The surface this nanobody covers is mostly helical, with exposed leucines lying among acidic and basic side chains. It belongs to the target, a core-binding (CB) domain-containing protein from Rhizobiaceae.

Target sequence: MTLGELADRYRLELQDESVGVRKSWEEMFRYTFRHYSAETELNSFDLDALSDRMLSADMNPRIVEGYTKRWLDLLEWARST

Starting nanobody: QVQLVESGGGLVQAGGSLRLSCAASGFTSFYVTMGWYRQAPGKQRELVAAILRGVPAKYGDSVKGRFTISRGNAKNTVYLQMNSLSVEDTAVYYCAWGISFYVIPTDEEDYDYWGQGTQVTVSS

Modelled complex:
């Protein structure tokens, strides 16, 4: 499974959520896909490297926390389904 | 979402020892802080111990020197070794999970997920 395929699957899970919730997930996906191809295999995805990139770019720590948490929740969702 | 499962609670005599475990589901991250809070009857929930990779572990004042928090290698698991237990340690112990960078948070609001709790009862 690729990151792009995982994101598309999870968008279906989000379709009944509020606009704000859906927007927050799309912001995380947009940032991720600036740095990883959507064709990246899930098994080769390094979340700690993504978090390190955000911190090195001096992004707002609350945003970095949010993106890191969302990725961990998504990865758990993918494992459990 | 990530789920937490505590284990290892029970009844122990004063002066005894007990080891709690908390396993988090899913993938690990260097930026996950895990810790233990406890709540005795009629009291507010208080920090017992917390661990974040790359910083010294943090302990509540009443447990320093007696309790040790440690992280398991490959399984998103933390342990709390509780030695020299007294009746004042009787409480429900909750595993807590959050994302933080550089500093272990002490406020409950900074932890996103919590376990169901495990009872520890110390008899005299």
């Amino acid at each position: 499974m690729t990151l792009g395929e995982l994101a598309d699957r999870y968008r279906l899970e989000l379709q009944d959520e509020s606009v704000g919730v859906r927007k927050s997930w799309e912001e995380m996906f947009r940032y991720t896909f600036r740095h990883y191809s959507a064709e990246t295999e899930l098994n080769s995805f390094d979340l700690d490297a993504l978090s390190d990139r955000m911190l090195s770019a001096d992004m707002n720590p609350r945003i970095v926390e949010g993106y890191t948490k969302r990725w961990l929740d998504l990865l758990e969702w993918a494992r459990s389904t | 979402q990530v789920q937490l499962v505590e284990s290892g609670g029970g009844l122990v005599q004063a002066g005894g020892s007990l080891r709690l475990s908390c396993a988090a589901s899913g993938f690990t991250s260097f930026y996950v802080t895990m810790g233990w809070y406890r709540q005795a009857p009629g009291k507010q929930r208080e920090l017992v111990a917390a661990i974040l990779r790359g910083v010294p572990a943090k302990y509540g004042d009443s447990v320093k020197g007696r309790f040790t928090i440690s992280r398991g290698n490959a399984k998103n698991t933390v342990y709390l070794q509780m030695n020299s237990l007294s009746v004042e340690d009787t409480a429900v112990y909750y595993c807590a999970w959050g994302i933080s960078f550089y500093v272990i948070p002490t406020d409950e609001e900074d932890y996103d997920y919590w376990g169901q709790g495990t009872q520890v009862t110390v008899s005299s």

All structures and binding effects described here are computed predictions, with no laboratory measurement behind them. Numbering runs sequentially along each chain; the residues named from 42 to 79 are the target's, and all others are the binder's. Each mutant is made from, and compared with, the working design, meaning the best so far.

## Mutant 1

Does G26F/F27Y bring about stronger binding than the starting design? No, predicted binding weakens. In CDR1, the Gly26 backbone originally hydrogen-bonds to target Glu76, and Phe27 rests against Leu75. The mutant has no reliable placement, so neither edit can be singled out, and the start remains the working design.

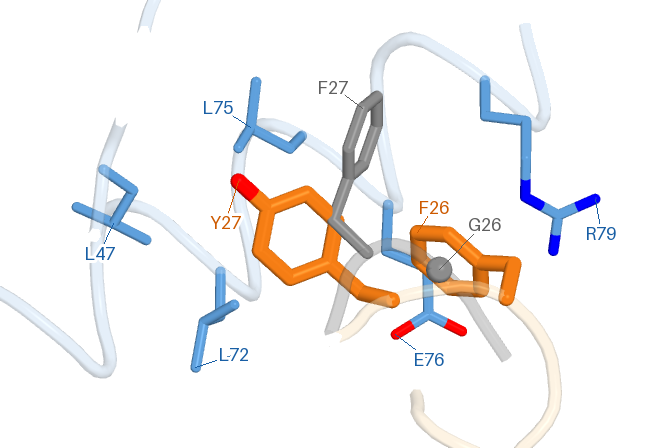
G26F/F27Y near target Leu75 and Glu76, with old side chains gray, new ones orange and target residues blue. Dashes in these pictures mark polar contacts in a single prediction; the text goes by what most predictions agree on, which may be fewer bonds.

## Mutant 2

What verdict would you give S29F/F30L? Unfavorable; modelled binding goes down. Beforehand, Ser29 and the Phe30 backbone both hydrogen-bond to target Asp48. Phenylalanine at 29 adds bulk and has no hydroxyl, a plausible cost, though the mutant's position is too uncertain to confirm it.

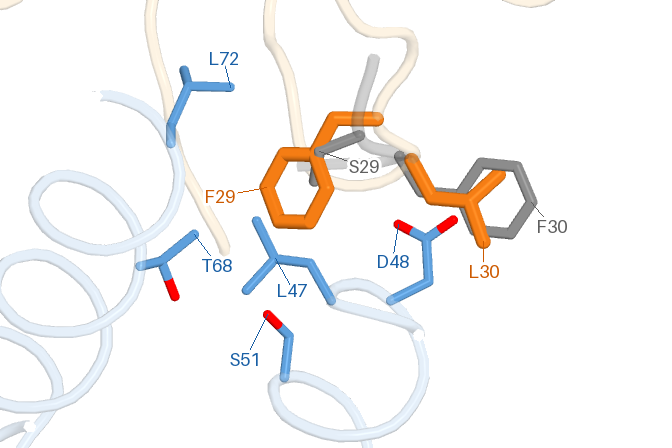
S29F/F30L beside target Asp48 and Leu72.

## Mutant 3

Should F30K/F101I be avoided? No, it greatly boosts predicted binding, and this mutant becomes the working design. Lys30 keeps phenylalanine's contacts with target Asp48 and adds a salt bridge to Asp52, placing positive charge by two acids. In CDR3, Ile101 still meets Leu55 and Glu65, giving up Val64 but gaining a backbone hydrogen bond to Glu65. Either edit, or both, could supply the gain.

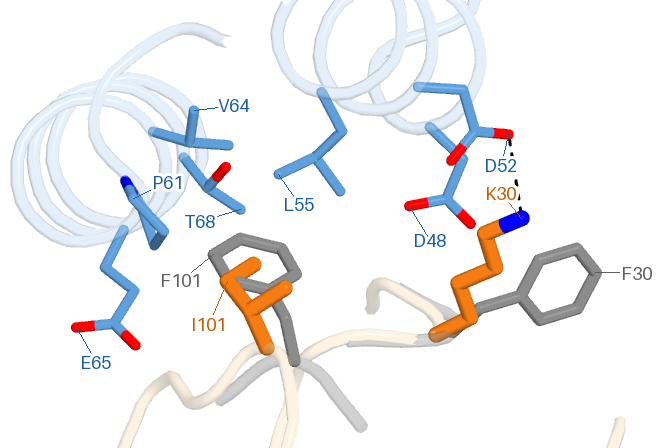
F30K/F101I with target Asp48, Asp52, Leu55 and Glu65.

## Mutant 4

What's the binding verdict on Y31R/D112W? Unfavorable: much weaker in the prediction. Arg31 forms a salt bridge with target Asp52 and reaches Thr68, but loses tyrosine's contact with Leu55. Trp112 lies against Lys69 as aspartate does, without the complementary charge. Uncovering the leucine or removing the acid may outweigh the new bridge.

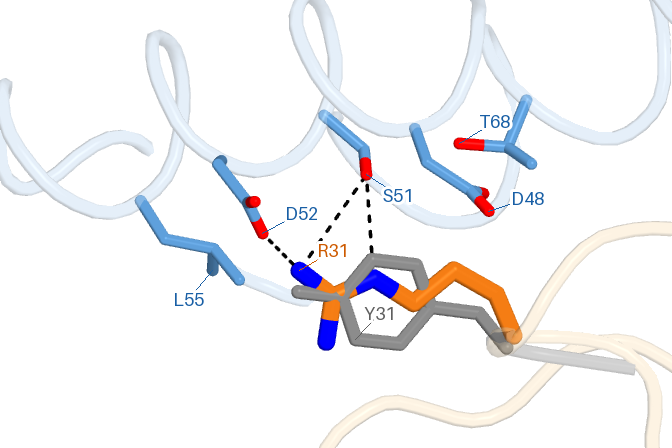
Y31R among target Ser51, Asp52, Leu55 and Thr68.

## Mutant 5

What is the expected outcome of I99K/I101H? Probably greatly diminished binding. The two CDR3 isoleucines together cover target Leu55, Glu65, Thr68 and Lys69, and no trustworthy complex emerges with their replacements. Even charged residues have nonpolar carbon stretches, which may suit isoleucine better than polar substitutes.

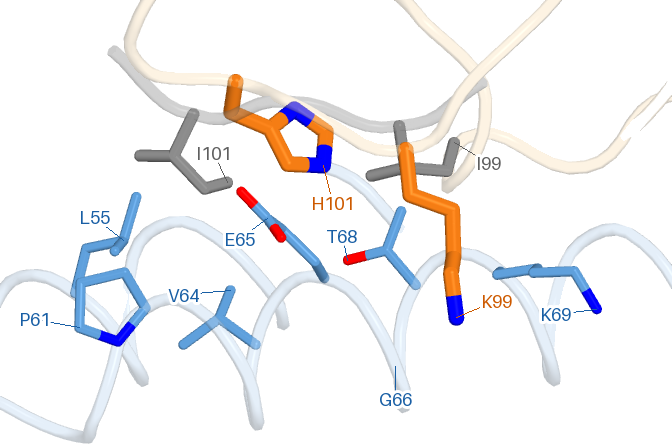
I99K/I101H laid onto the working design's pose, near target Leu55, Glu65 and Lys69.

## Mutant 6

Is binding preserved, improved, or reduced following K30F/Y102L? Sharply reduced, the model predicts, with no dependable binding arrangement. Phenylalanine cannot reproduce Lys30's salt bridge to target Asp52. Tyr102 only grazes Leu55, but its replacement may contribute too.

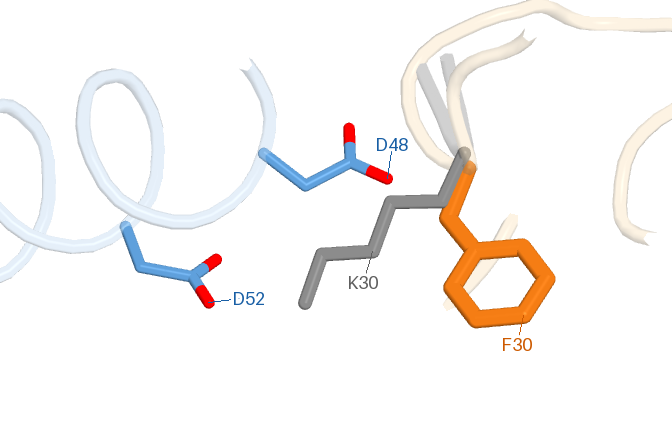
K30F beside target Asp48 and Asp52.

## Mutant 7

Does S29Y/I99W bring about stronger binding than the working design? No, computed binding weakens greatly. Ser29 hydrogen-bonds to target Asp48, while Ile99 nestles among Glu65, Thr68 and Lys69. Large aromatic rings may crowd these sites, although the mutant cannot be placed with confidence.

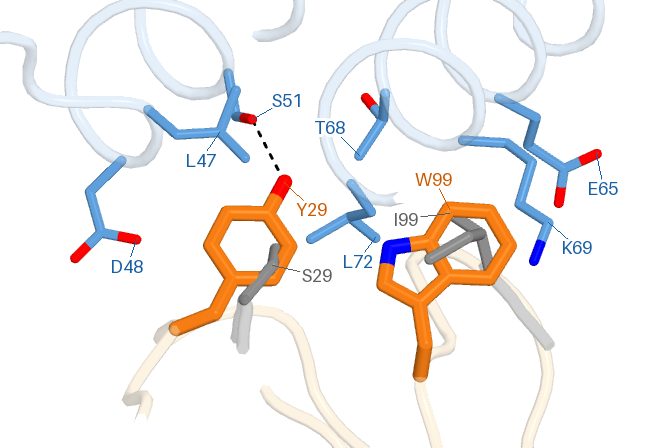
S29Y/I99W with target Asp48, Glu65, Thr68 and Lys69.

## Mutant 8

What verdict would you give T28I/D112E? Unfavorable; predicted binding goes far down. Ile28 loses threonine's faint touch on target Leu72. The longer Glu112 makes a salt bridge with Lys69 but also approaches Asp73, and binder Tyr113 loses its hydrogen bond to Lys69. Repulsion between the acids and the lost bond may cost more than the bridge earns.

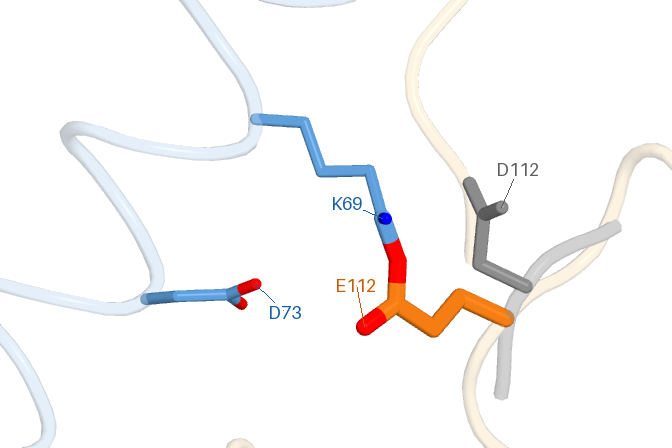
D112E near target Lys69 and Asp73.

## Mutant 9

Should F27I/Y113G be avoided? Yes, modelled binding drops steeply. Ile27 lets go of target Leu75, and glycine cannot replace Tyr113's packing and hydrogen bonds with Lys69 and Asp73. Binder Ser25, Gly26 and Ser29 also lose hydrogen bonds, suggesting a wider loosening that new contacts from Gln1 and Asp112 do not offset.

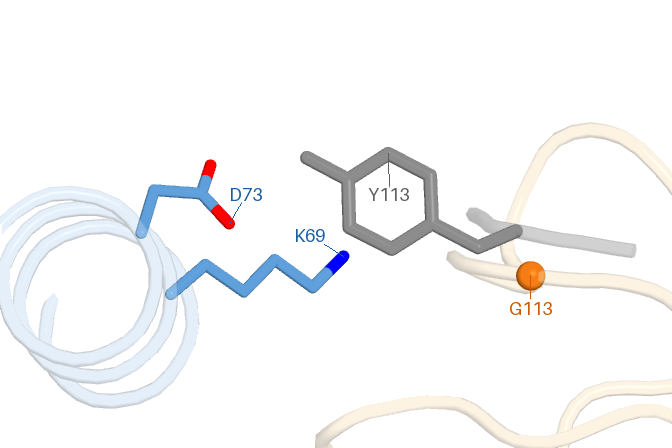
Y113G beside target Lys69 and Asp73.

## Mutant 10

What's the binding verdict on F27Y/I99R? Unfavorable: far weaker predicted binding, with the complex left uncertain. Tyrosine adds a hydroxyl to the ring that meets target Leu75. Arginine puts a long, positive side chain where Ile99 touches Lys69, which could be a poor fit despite nearby Glu65.

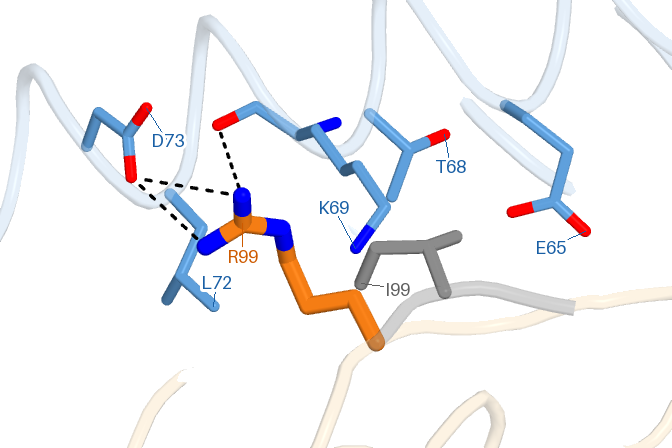
I99R among target Glu65, Thr68 and Lys69.

## Mutant 11

What is the expected outcome of T28L/I99G? Probably much diminished binding. Thr28 only brushes target Leu72, whereas glycine at 99 removes the whole side chain lying against Glu65, Thr68 and Lys69. That lost packing seems the likelier cause, but there is no reliable structure to check.

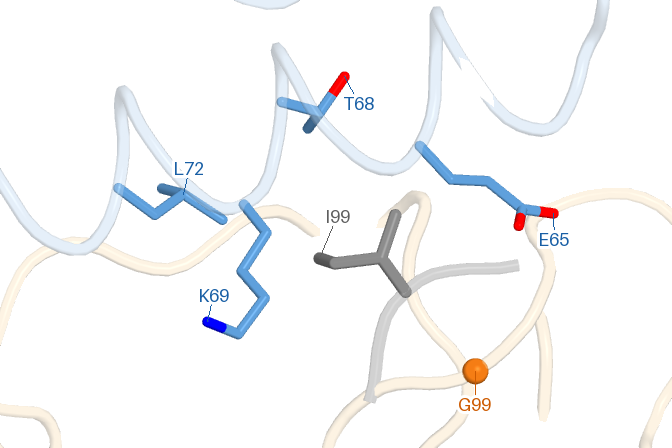
I99G laid onto the working design's pose, near target Glu65, Thr68 and Lys69.

## Mutant 12

Is binding preserved, improved, or reduced following K30S/V32L? Reduced, according to the prediction. Ser30 hydrogen-bonds to target Asp48 but lacks lysine's salt bridge to Asp52, again suggesting that charge matters here. Leu32 also loses valine's marginal contact with Leu72, and binder Tyr113 no longer hydrogen-bonds to Lys69.

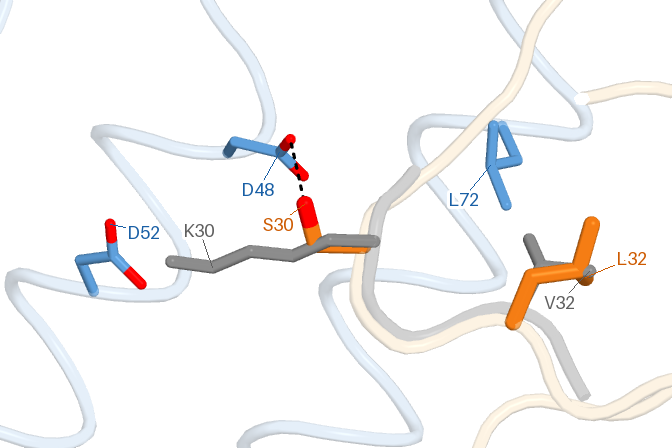
K30S/V32L with target Asp48, Asp52 and Leu72.

## Mutant 13

Does G26R/Y113R bring about stronger binding than the working design? Yes, stronger binding is predicted, and both edits are carried forward. Arg113 trades tyrosine's packing and hydrogen bonds at target Lys69 and Asp73 for a salt bridge to Asp73. Arg26 gives up glycine's backbone bond to Glu76 and leans on Arg79, while framework residues Gln1, Val2 and Ser25 gain packing. The charge pair plausibly helps, but its share is not isolated.

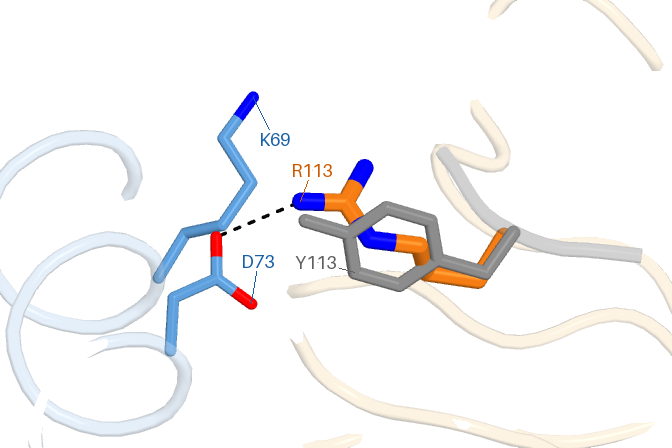
Y113R beside target Lys69 and Asp73.

## Mutant 14

What verdict would you give F27R/D110E? Favorable; computed binding goes up, making this the working design. Arg27 loses phenylalanine's contact with target Arg79 but keeps Leu75 and hydrogen-bonds to the backbone of Leu42 and Phe45. In CDR3, Asp110 has no steady partner, whereas Glu110, one carbon longer, forms a salt bridge with Arg62. Extra reach at either position could explain the gain.

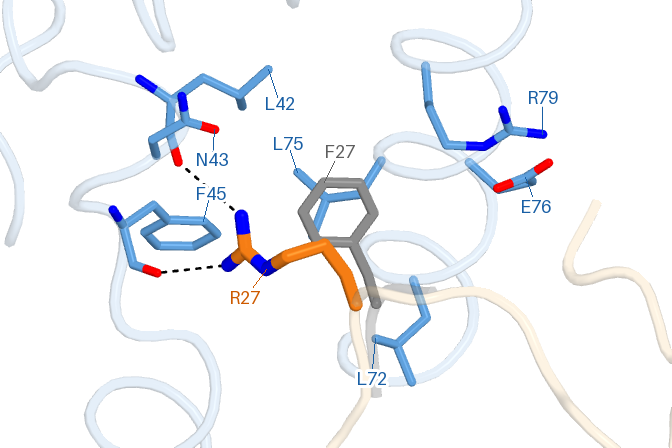
F27R near target Leu42, Phe45, Leu75 and Arg79.

## Mutant 15

Should I101M/R113H be avoided? Yes, predicted binding drops sharply. Met101 extends to target Pro61 and Val64 but loses isoleucine's backbone bond to Glu65. His113, shorter than arginine and mostly neutral, forfeits the Asp73 salt bridge. Binder Arg26 pairs with that acid instead, while Val2's contacts and Ser25's hydrogen bond disappear, apparently a poor exchange.

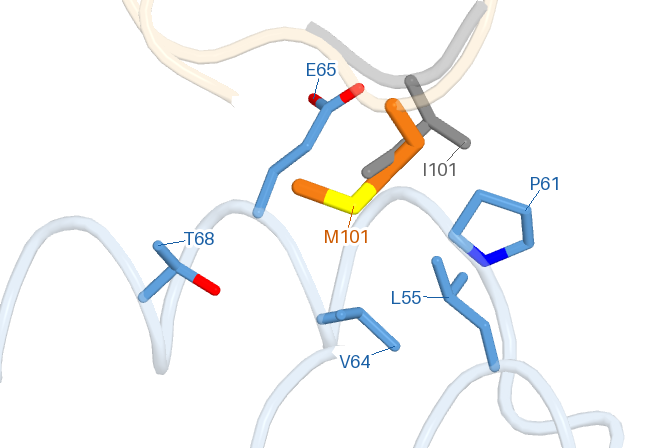
I101M among target Leu55, Pro61, Val64 and Glu65.

## Mutant 16

What's the binding verdict on I99H/D112G? Unfavorable: much weaker modelled binding, and no convincing placement. Ile99 and Asp112 both press against target Lys69, the aspartate now also forming a salt bridge. A polar ring and a glycine probably undermine that shared hold.

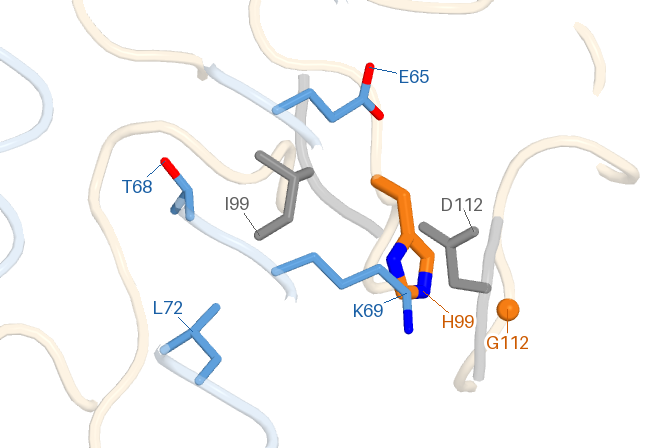
I99H/D112G with target Glu65, Thr68 and Lys69.

## Mutant 17

What is the expected outcome of I99L/Y102L? Probably greatly diminished binding. Leu99 retains isoleucine's partners, target Glu65, Thr68 and Lys69, and Leu102 exchanges tyrosine's light touch on Leu55 for contact with Pro61. These local changes do not explain the fall, although binder Gln1 and Val2 lose their contacts elsewhere.

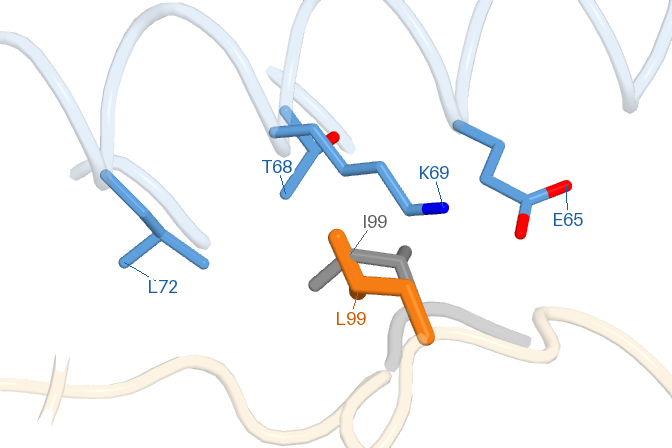
I99L among target Glu65, Thr68 and Lys69.

## Mutant 18

Is binding preserved, improved, or reduced following K30H/Y102I? Much reduced, by prediction. His30 keeps the contacts with target Asp48 but not the Asp52 salt bridge, and Ile102 loses tyrosine's slight contact with Leu55. Binder Glu110 also comes near the like-charged Glu65, and Arg27 loses its bond to Leu42. Several costs may add up.

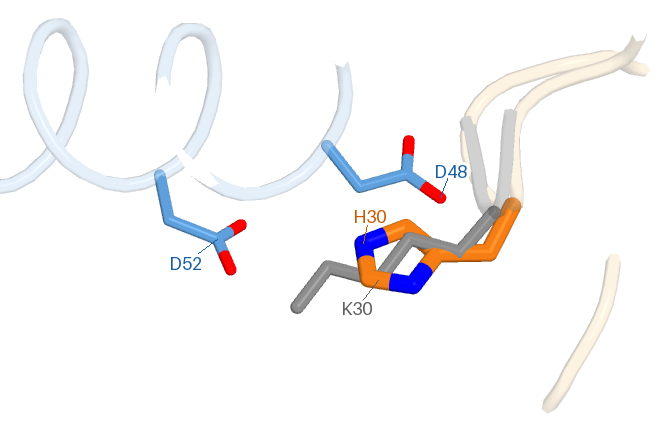
K30H beside target Asp48 and Asp52.

## Mutant 19

Does R27F/I99L bring about stronger binding than the working design? No; predicted binding roughly matches it, and the working design stays. Phe27 keeps target Leu75 and replaces arginine's bonds to Leu42 and Phe45 with contact at Arg79. Leu99 meets the same residues as isoleucine. Unless the edits cancel, both are tolerated, which points toward Y102L in mutant 17's loss and D110E in mutant 14's gain.

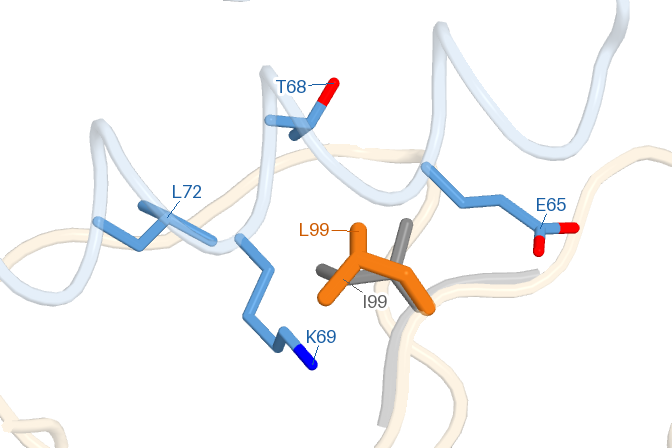
I99L near target Glu65, Thr68, Lys69 and Leu72.

## What the target wants

The best design is mutant 14, which carries G26R/F27R/F30K/F101I/D110E/Y113R and is predicted to bind far better than the start.

Final sequence: QVQLVESGGGLVQAGGSLRLSCAASRRTSKYVTMGWYRQAPGKQRELVAAILRGVPAKYGDSVKGRFTISRGNAKNTVYLQMNSLSVEDTAVYYCAWGISIYVIPTDEEEYDRWGQGTQVTVSS

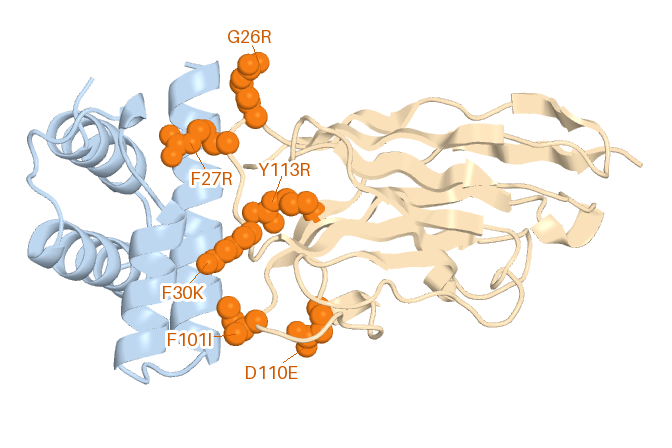
The final complex, with the target pale blue, the binder pale orange and side chains that differ from the start as orange spheres.

The predictions favor nonpolar packing supported by matched charges. Binder position 99 suits isoleucine, or apparently leucine, against target Glu65, Thr68 and Lys69. Ile101 and Tyr31 cover target Leu55, and Trp97 covers Leu72. Position 27 appears to accept arginine or phenylalanine against Leu75.

Around this packing, the favored salt bridges join binder Lys30 to target Asp52, Arg113 to Asp73, Glu110 to Arg62 and Asp112 to Lys69, while the small Ser29 hydrogen-bonds to Asp48. Because the edits come in pairs, these individual preferences remain inferences.

The predictions argue against glycine, aromatic or positive side chains at 99, bulky rings at 29, losing the charge at 30, and lengthening the acid at 112 toward target Asp73. They also favor keeping Tyr102: it makes little contact, yet every mutant that replaces it fares far worse.